Target sequence (a dodecin domain-containing protein from Nitrososphaera): MVFKYIDILGESTKSFEDAVQNAITETAKTVKDIRTAEVMKMNAIVNSDKIVEYQAVVRVAFRVRRKEG

Starting antibody Fv (VH and VL): VH: EVQLLESGGGLVQPGGSLRLSCAASGFTISDYIFSWVRQAPGKGLEWVSSIYVEIDSTYYADSVKGRFTISRDNSKNTLYLQMNSLRAEDTAVYYCARREVFTDWRSKQPEVWGQGTTVTVSS VL: QAVLTQPASLSASPGASASLTCTLRSGINVGDYFIYWYQQKPGSPPQYLLRYLSDSVKQQGSGVPSRFSGSKDASANAGILLISGLQSEDEADYYCMIRNSYRKVFGGGTKLTVL

Antibody residues carry the prefix H: or L: for the heavy or light chain, and residues without a prefix belong to the target. Numbering is sequential along each chain. Every structure and outcome here is a computer prediction, with none measured in the laboratory.

The site is a face of β-strands with a helix beside it. One strand presents Asp7, Ile8, Leu9 and Glu11, then leads into a loop bearing Thr13 and Lys14. Other strands supply Lys41, Asn43, Ile45, Asn47, Val52, Glu53, Gln55 and Val57, while the helix offers Glu26 and Lys29. Each round mutates the parent, meaning the best design so far.

## Round 1: L:N100Y

L:Asn100 in CDR-L3 hydrogen-bonds to Glu26 on the helix. What happens when tyrosine takes its place?

Predicted binding is weaker, and the parent stays. The variant cannot be placed reliably on the target, so its contacts are unknown. Tyrosine can also donate a hydrogen bond, but it may be too long for a gap that asparagine fits.

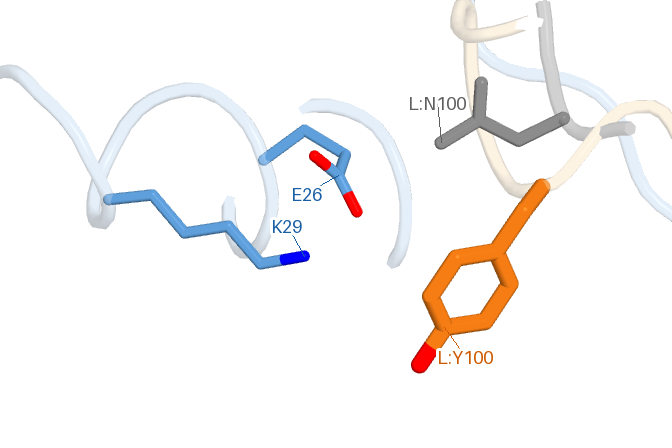
L:N100Y near Glu26 and Lys29, with the old side chain in gray, the new one in orange and target residues in blue. These views use one predicted model apiece and draw its polar contacts as dashes; the text follows the consensus of the predictions, so the two can differ.

## Round 2: H:R99S and L:S101D

H:Arg99 in CDR-H3 forms a salt bridge with Glu11. L:Ser101 in CDR-L3 rests on Leu9 and hydrogen-bonds to its backbone and to Glu11. How do serine and aspartate, respectively, fare here?

The pair comes out far behind in the prediction and is dropped. No dependable pose emerges. Removing a positive partner of Glu11 while adding a negative charge nearby is a plausible cause, though this round cannot divide the blame.

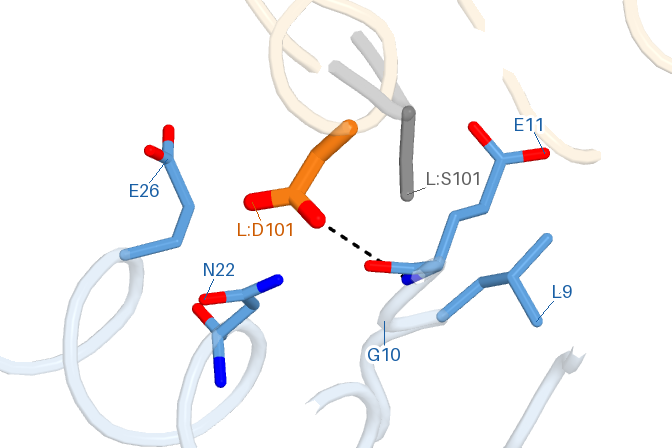
L:S101D with Leu9, Gly10, Glu11, Asn22 and Glu26.

## Round 3: L:L53Y

L:Leu53 in CDR-L2 lies against Thr13. What does a larger side chain with a hydroxyl do here?

It is expected to reduce affinity, so leucine stays. The tyrosine still touches Thr13 and adds a hydrogen bond to it, but L:Asp32 loses its packing against Lys14. The ring may shift how the light chain meets this target loop, costing more than the new bond returns.

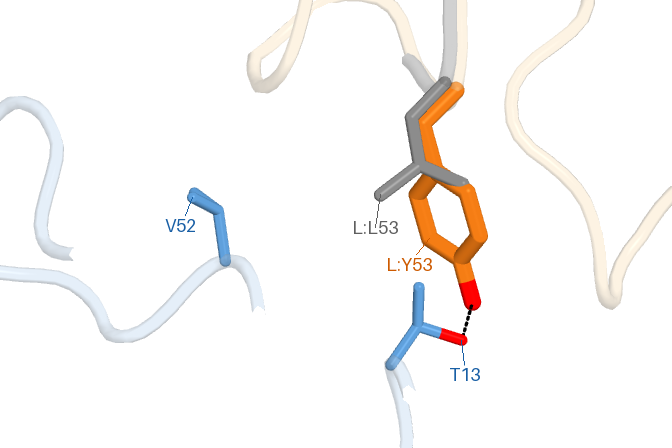
L:L53Y beside Thr13 and Val52.

## Round 4: H:T103D

H:Thr103 in CDR-H3 only grazes Ile45. Does it matter if it becomes aspartate?

Predicted binding is much weaker, and the mutation is discarded. The variant has no trustworthy pose, but laying it over the parent puts the aspartate near Glu53. Repulsion between the two carboxylates is a reasonable guess, since charge acts beyond the range of direct contact.

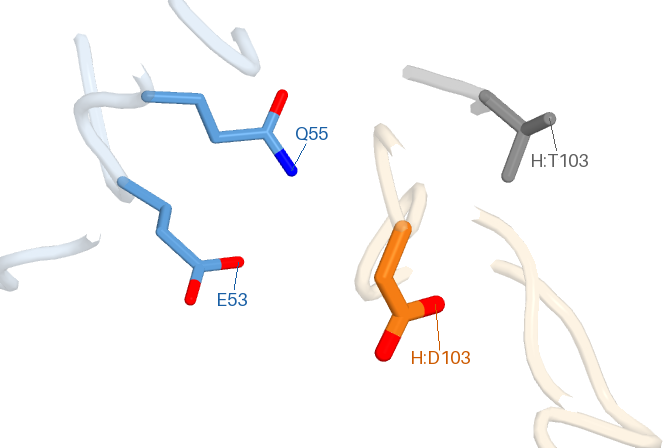
H:T103D laid onto the parent's pose, with Glu53 and Gln55.

## Round 5: L:L53V

L:Leu53, packed against Thr13, now becomes valine. How does a smaller hydrophobic residue compare?

Valine comes out behind in the prediction, with no reliable placement, and the parent is kept. Since both a larger and a smaller residue fall short, leucine probably has the reach and shape that this spot favors.

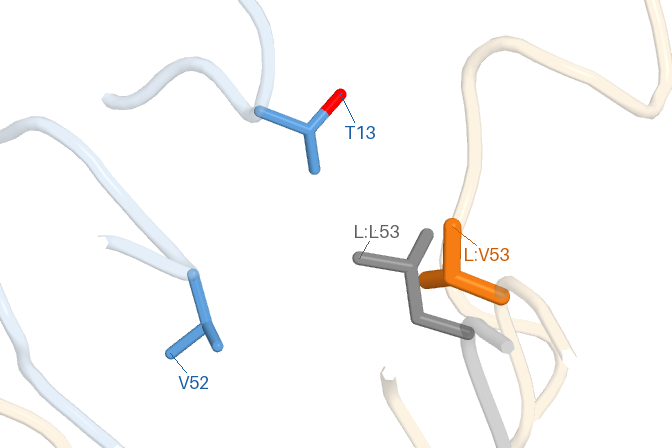
L:L53V beside Thr13 and Val52.

## Round 6: H:R106N

H:Arg106 in CDR-H3 makes only glancing contact with Asn47. What follows from exchanging it for a short, neutral asparagine?

The mutation is expected to enhance affinity, and this variant becomes the parent. The asparagine also just brushes Asn47, while H:Phe102 loses contact with Leu9 and Val57. These contacts do not explain the gain. Perhaps a long, flexible, charged side chain carries a cost when it has no good partner.

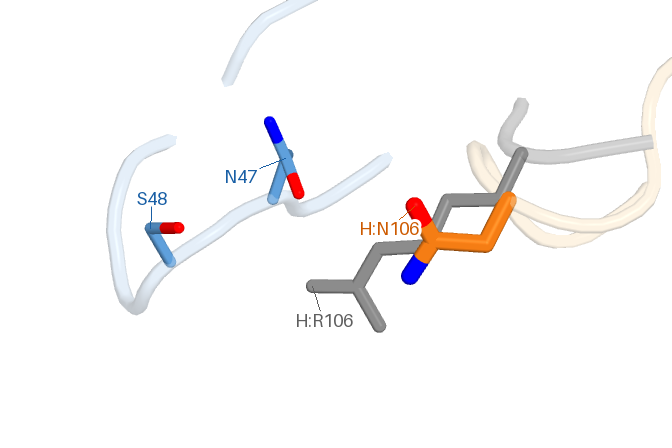
H:R106N near Asn47 and Ser48.

## Round 7: L:N100R

L:Asn100 donates its hydrogen bond to the acidic Glu26. How does a positively charged arginine fare in that position?

Predicted binding is weaker, so asparagine remains. The arginine makes no salt bridge with Glu26 and instead sits near the like-charged Lys29. L:Ser101 loses its bond to Glu11, and both it and H:Tyr52 stop packing on Leu9. New contacts appear, from H:Ser57 to the Asp7 backbone and from L:Ser101 to Glu26, but excess length and charge repulsion seem to outweigh them.

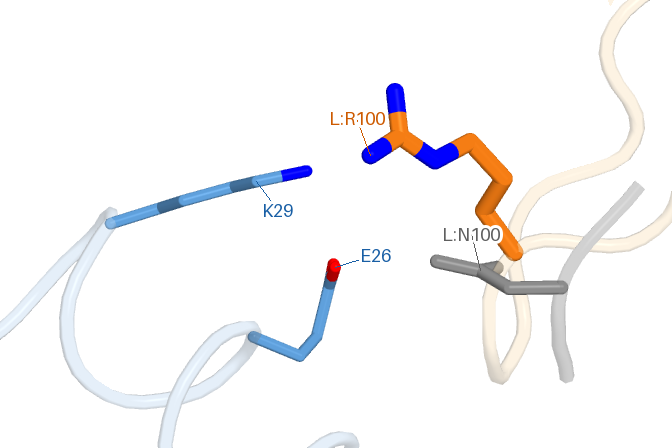
L:N100R with Glu26 and Lys29.

## Round 8: H:V101F

H:Val101 in CDR-H3 sits against Leu9, and its backbone hydrogen-bonds to Gln55. What does a phenylalanine ring change?

The variant comes out behind in the prediction and is set aside. Contact with Leu9 survives, but the Gln55 bond goes. Elsewhere, L:Arg99 gains a salt bridge with Glu53, while Glu26 loses its hydrogen bond from L:Asn100 and its packing with L:Arg103. Such scattered changes suggest that the extra bulk alters how the whole antibody sits.

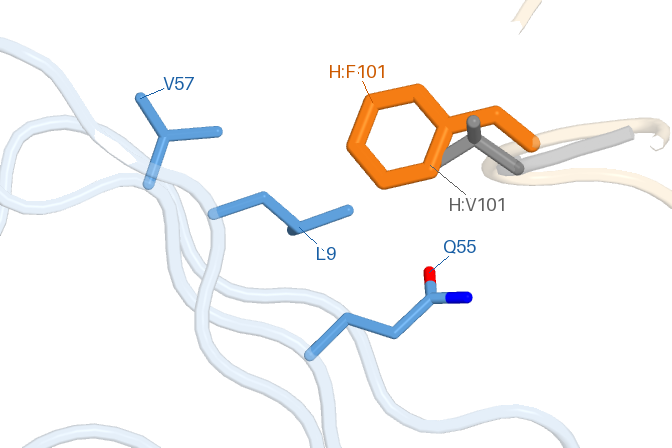
H:V101F among Leu9, Gln55 and Val57.

## Round 9: L:D32E

L:Asp32 in CDR-L1 packs against Lys14, forms a salt bridge with it, and bonds to Thr13 through its own backbone. What is the effect of lengthening it to glutamate?

Predicted binding is essentially unchanged, and the parent is retained. Glutamate keeps the salt bridge and backbone bond, giving up only the packing. Two flexible charged side chains can probably absorb one extra methylene.

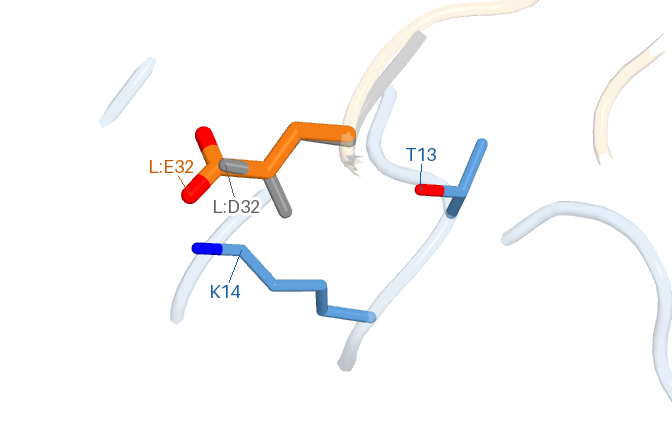
L:D32E beside Thr13 and Lys14.

## Round 10: H:I55W

H:Ile55 in CDR-H2 nestles against Asp7, Ile8 and Val57. How does this patch receive tryptophan?

The mutation is expected to reduce affinity and is not kept. Tryptophan touches the same three residues. H:Thr103 gains contacts with Ile45 and Glu53, and the L:Ser101 backbone bonds to Glu11, but H:Tyr52 leaves Leu9 and the salt bridge from L:Arg99 to Glu11 breaks. The large ring apparently rearranges the interface without finding new partners of its own.

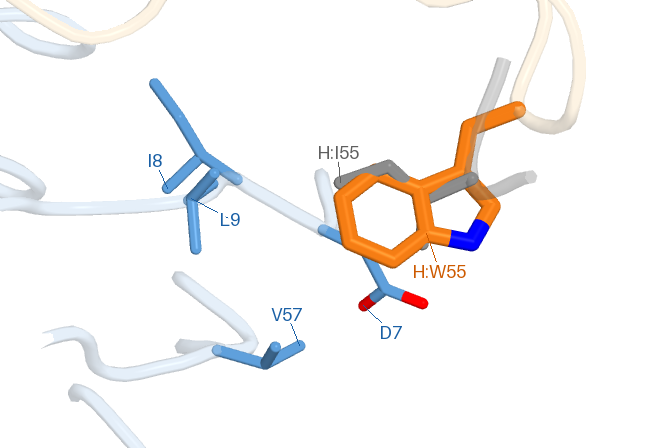
H:I55W with Asp7, Ile8, Leu9 and Val57.

## Round 11: H:Y52H

H:Tyr52 in CDR-H2 leans on Leu9. What happens with the smaller, more polar ring of histidine?

The two designs come out about level in the prediction, and tyrosine stays. Histidine scarcely reaches Leu9, H:Val101 loses its contact there, and H:Ile55 draws away from Ile8 and Val57. The contacts do not reveal why these losses cost so little.

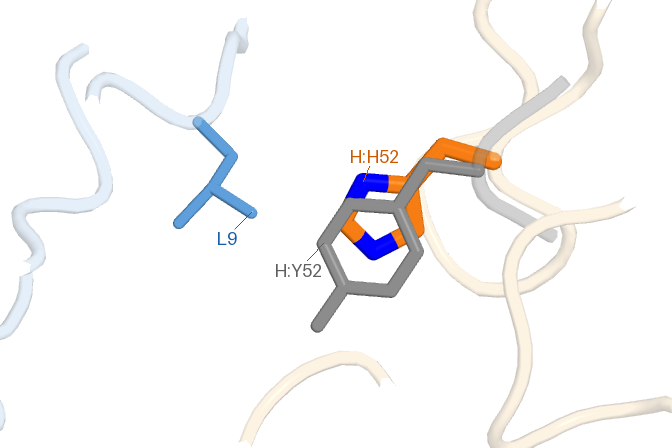
H:Y52H next to Leu9.

## Round 12: H:I33L and H:W105F

H:Ile33 in CDR-H1 lightly brushes Leu9, while H:Trp105 in CDR-H3 covers Ile45, Asn47 and Val52. What comes of leucine at the first position and phenylalanine at the second?

Predicted binding is stronger, and both mutations enter the parent. The leucine remains peripheral, and the phenylalanine keeps Asn47 and Val52 while releasing Ile45. H:Asn106 now hydrogen-bonds to Asn47, H:Phe102 regains Val57, and L:Ser101 adds a bond to the Glu11 backbone. A smaller ring may let CDR-H3 settle more closely, but neither mutation is tested alone, so the credit belongs to the pair.

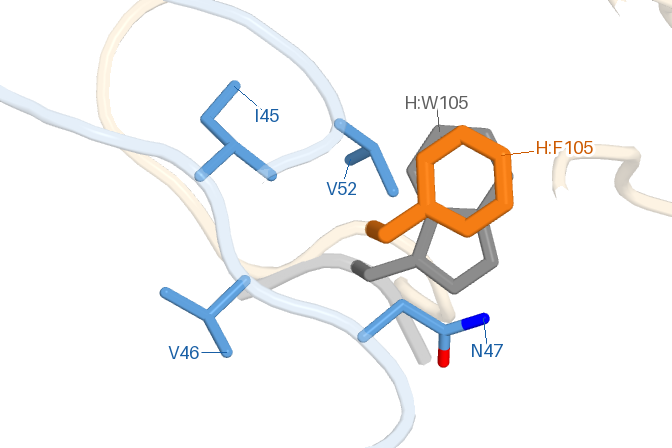
H:W105F with Ile45, Val46, Asn47 and Val52.

## Round 13: L:S101E

L:Ser101 touches Leu9 and hydrogen-bonds to the backbones of Leu9 and Glu11, as well as to the Glu11 side chain. How does glutamate compare?

It comes out behind in the prediction, so serine is kept. Glutamate lies along Leu9, Gly10 and Glu11, but of the three hydrogen bonds only the one to the Glu11 backbone remains. Its charge also approaches Glu26. The lost bonds and the repulsion probably both contribute.

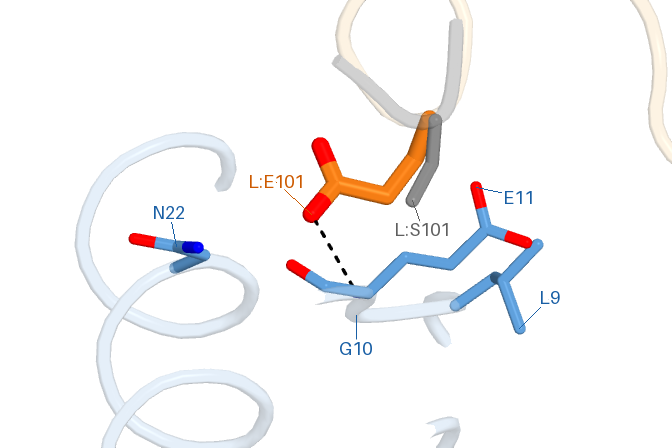
L:S101E beside Leu9, Gly10, Glu11 and Asn22.

## Round 14: H:R99H

H:Arg99 pairs its charge with Glu11. What happens when histidine stands in for it?

This is expected to reduce affinity sharply, and the parent stands. No pose can be assigned with confidence. Histidine is shorter and mostly uncharged at neutral pH, so it likely cannot sustain the salt bridge. That agrees with round 2, and this time the arginine is the only residue changed.

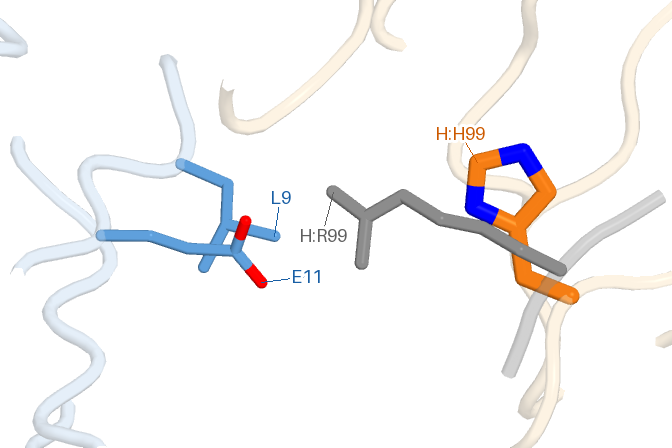
H:R99H near Leu9 and Glu11.

## Round 15: L:S101M

L:Ser101, with its hydrogen bonds to Leu9 and Glu11, now becomes methionine. What does a long, uncharged side chain do here?

Predicted binding is weaker, and serine again remains. Methionine packs between strand and helix, against Ile8, Gly10, Asn22, Ala23 and Glu26, but makes none of serine's hydrogen bonds. L:Asn100 also loses its bond to Glu26, although H:Ser57 gains one to the Asp7 backbone. Broader packing seems a poor substitute for a small, well-placed hydroxyl.

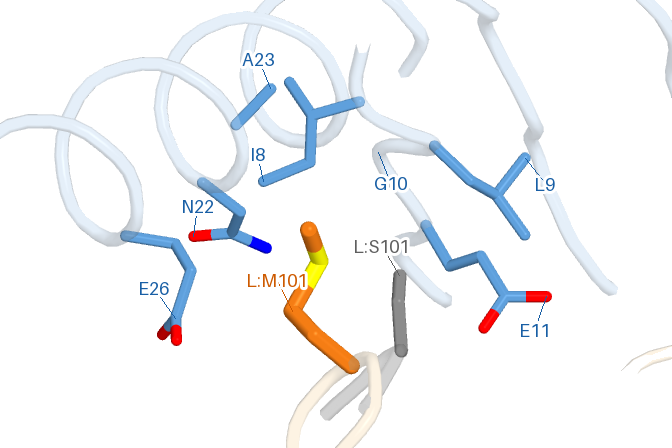
L:S101M among Ile8, Leu9, Gly10, Glu11, Asn22, Ala23 and Glu26.

## Round 16: H:T103G

H:Thr103 has only its faint contact with Ile45. What if glycine removes the side chain altogether?

The variant comes out ahead in the prediction and becomes the parent. Glycine is likewise at the fringe of Ile45, and H:Phe102 loses its packing on Val57, so the contacts offer no explanation. Glycine may let the loop adopt a more comfortable backbone shape, and unlike aspartate it brings no charge toward Glu53.

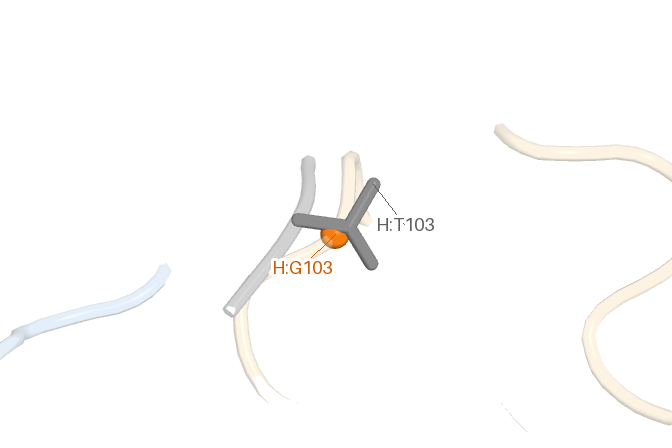
H:T103G, with no target residue close enough to be drawn.

## Round 17: H:V101F and L:F34Y

H:Val101 contacts Leu9 and bonds through its backbone to Gln55, while L:Phe34 in CDR-L1 rests on Thr13. How do phenylalanine and tyrosine, respectively, fare together?

The pair is expected to reduce affinity and is not adopted. H:Phe101 keeps both of valine's contacts and adds packing on Glu11 and Gln55. L:Tyr34 stays on Thr13 and bonds to the Val52 backbone, and H:Ser57 bonds to the Asp7 backbone. These gains do not account for the result. Round 8 makes crowding by H:Phe101 a suspect, but the effect of L:F34Y alone is unknown.

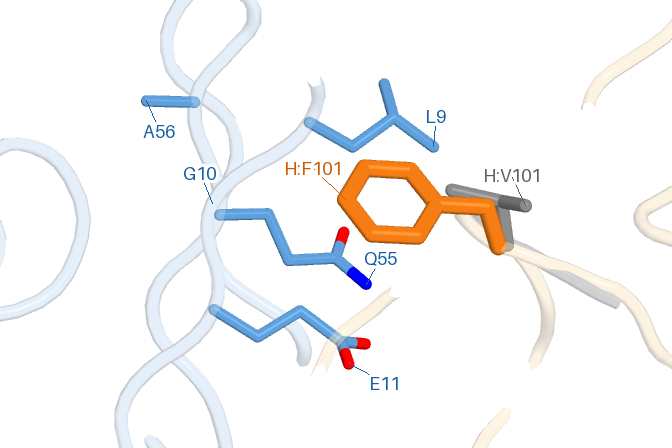
H:V101F with Leu9, Gly10, Glu11, Gln55 and Ala56.

## The resulting design

The best design is the one from round 16: VH: EVQLLESGGGLVQPGGSLRLSCAASGFTISDYLFSWVRQAPGKGLEWVSSIYVEIDSTYYADSVKGRFTISRDNSKNTLYLQMNSLRAEDTAVYYCARREVFGDFNSKQPEVWGQGTTVTVSS VL: QAVLTQPASLSASPGASASLTCTLRSGINVGDYFIYWYQQKPGSPPQYLLRYLSDSVKQQGSGVPSRFSGSKDASANAGILLISGLQSEDEADYYCMIRNSYRKVFGGGTKLTVL

It carries H:I33L, H:T103G, H:W105F and H:R106N, with the light chain unchanged. Its predicted binding is much stronger than that of the starting design, and its interface is modelled with moderate confidence.

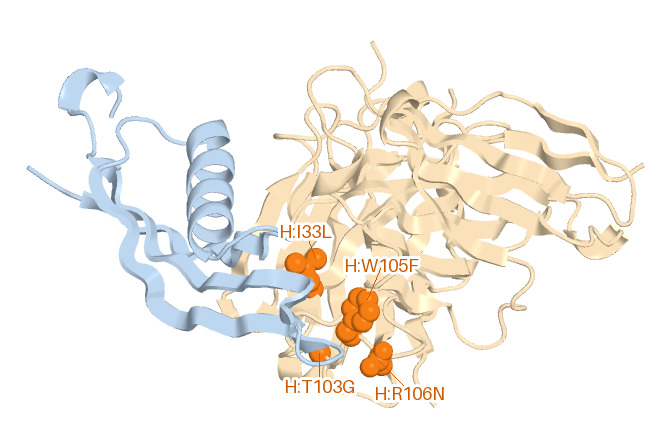
The whole final complex, with the target in pale blue, the antibody in pale orange and the side chains that differ from the start as orange spheres.

## What this target wants

The predictions favor a polar network centered on Glu11. It calls for arginine at H:99 to form a salt bridge and a small serine at L:101 to hydrogen-bond along the strand. Nearby, asparagine at L:100 suits Glu26, and either aspartate or glutamate at L:32 serves Lys14. L:Arg99 on Glu11, L:Arg103 on Glu26, H:Tyr59 and L:Tyr102 around Ile8, and H:Phe102 on Lys41, Asn43 and Gln55 also support the modelled interface, though no mutation tests them.

For packing, the predictions prefer moderate aliphatic side chains: valine at H:101, isoleucine at H:55 and leucine at L:53. Tyrosine and histidine do about equally well at H:52. The gains come with smaller residues where CDR-H3 passes Ile45 and Asn47, namely glycine at H:103, asparagine at H:106 and phenylalanine at H:105, the last tested only together with leucine at H:33.

The predictions argue against replacing H:Arg99, placing an acid at H:103 or L:101, lengthening the side chains at L:100 or L:101, shortening L:Leu53, and putting large rings at H:55, H:101 or L:53. On this surface they favor keeping the existing salt bridges and hydrogen bonds in place over adding bulk to touch more of the target.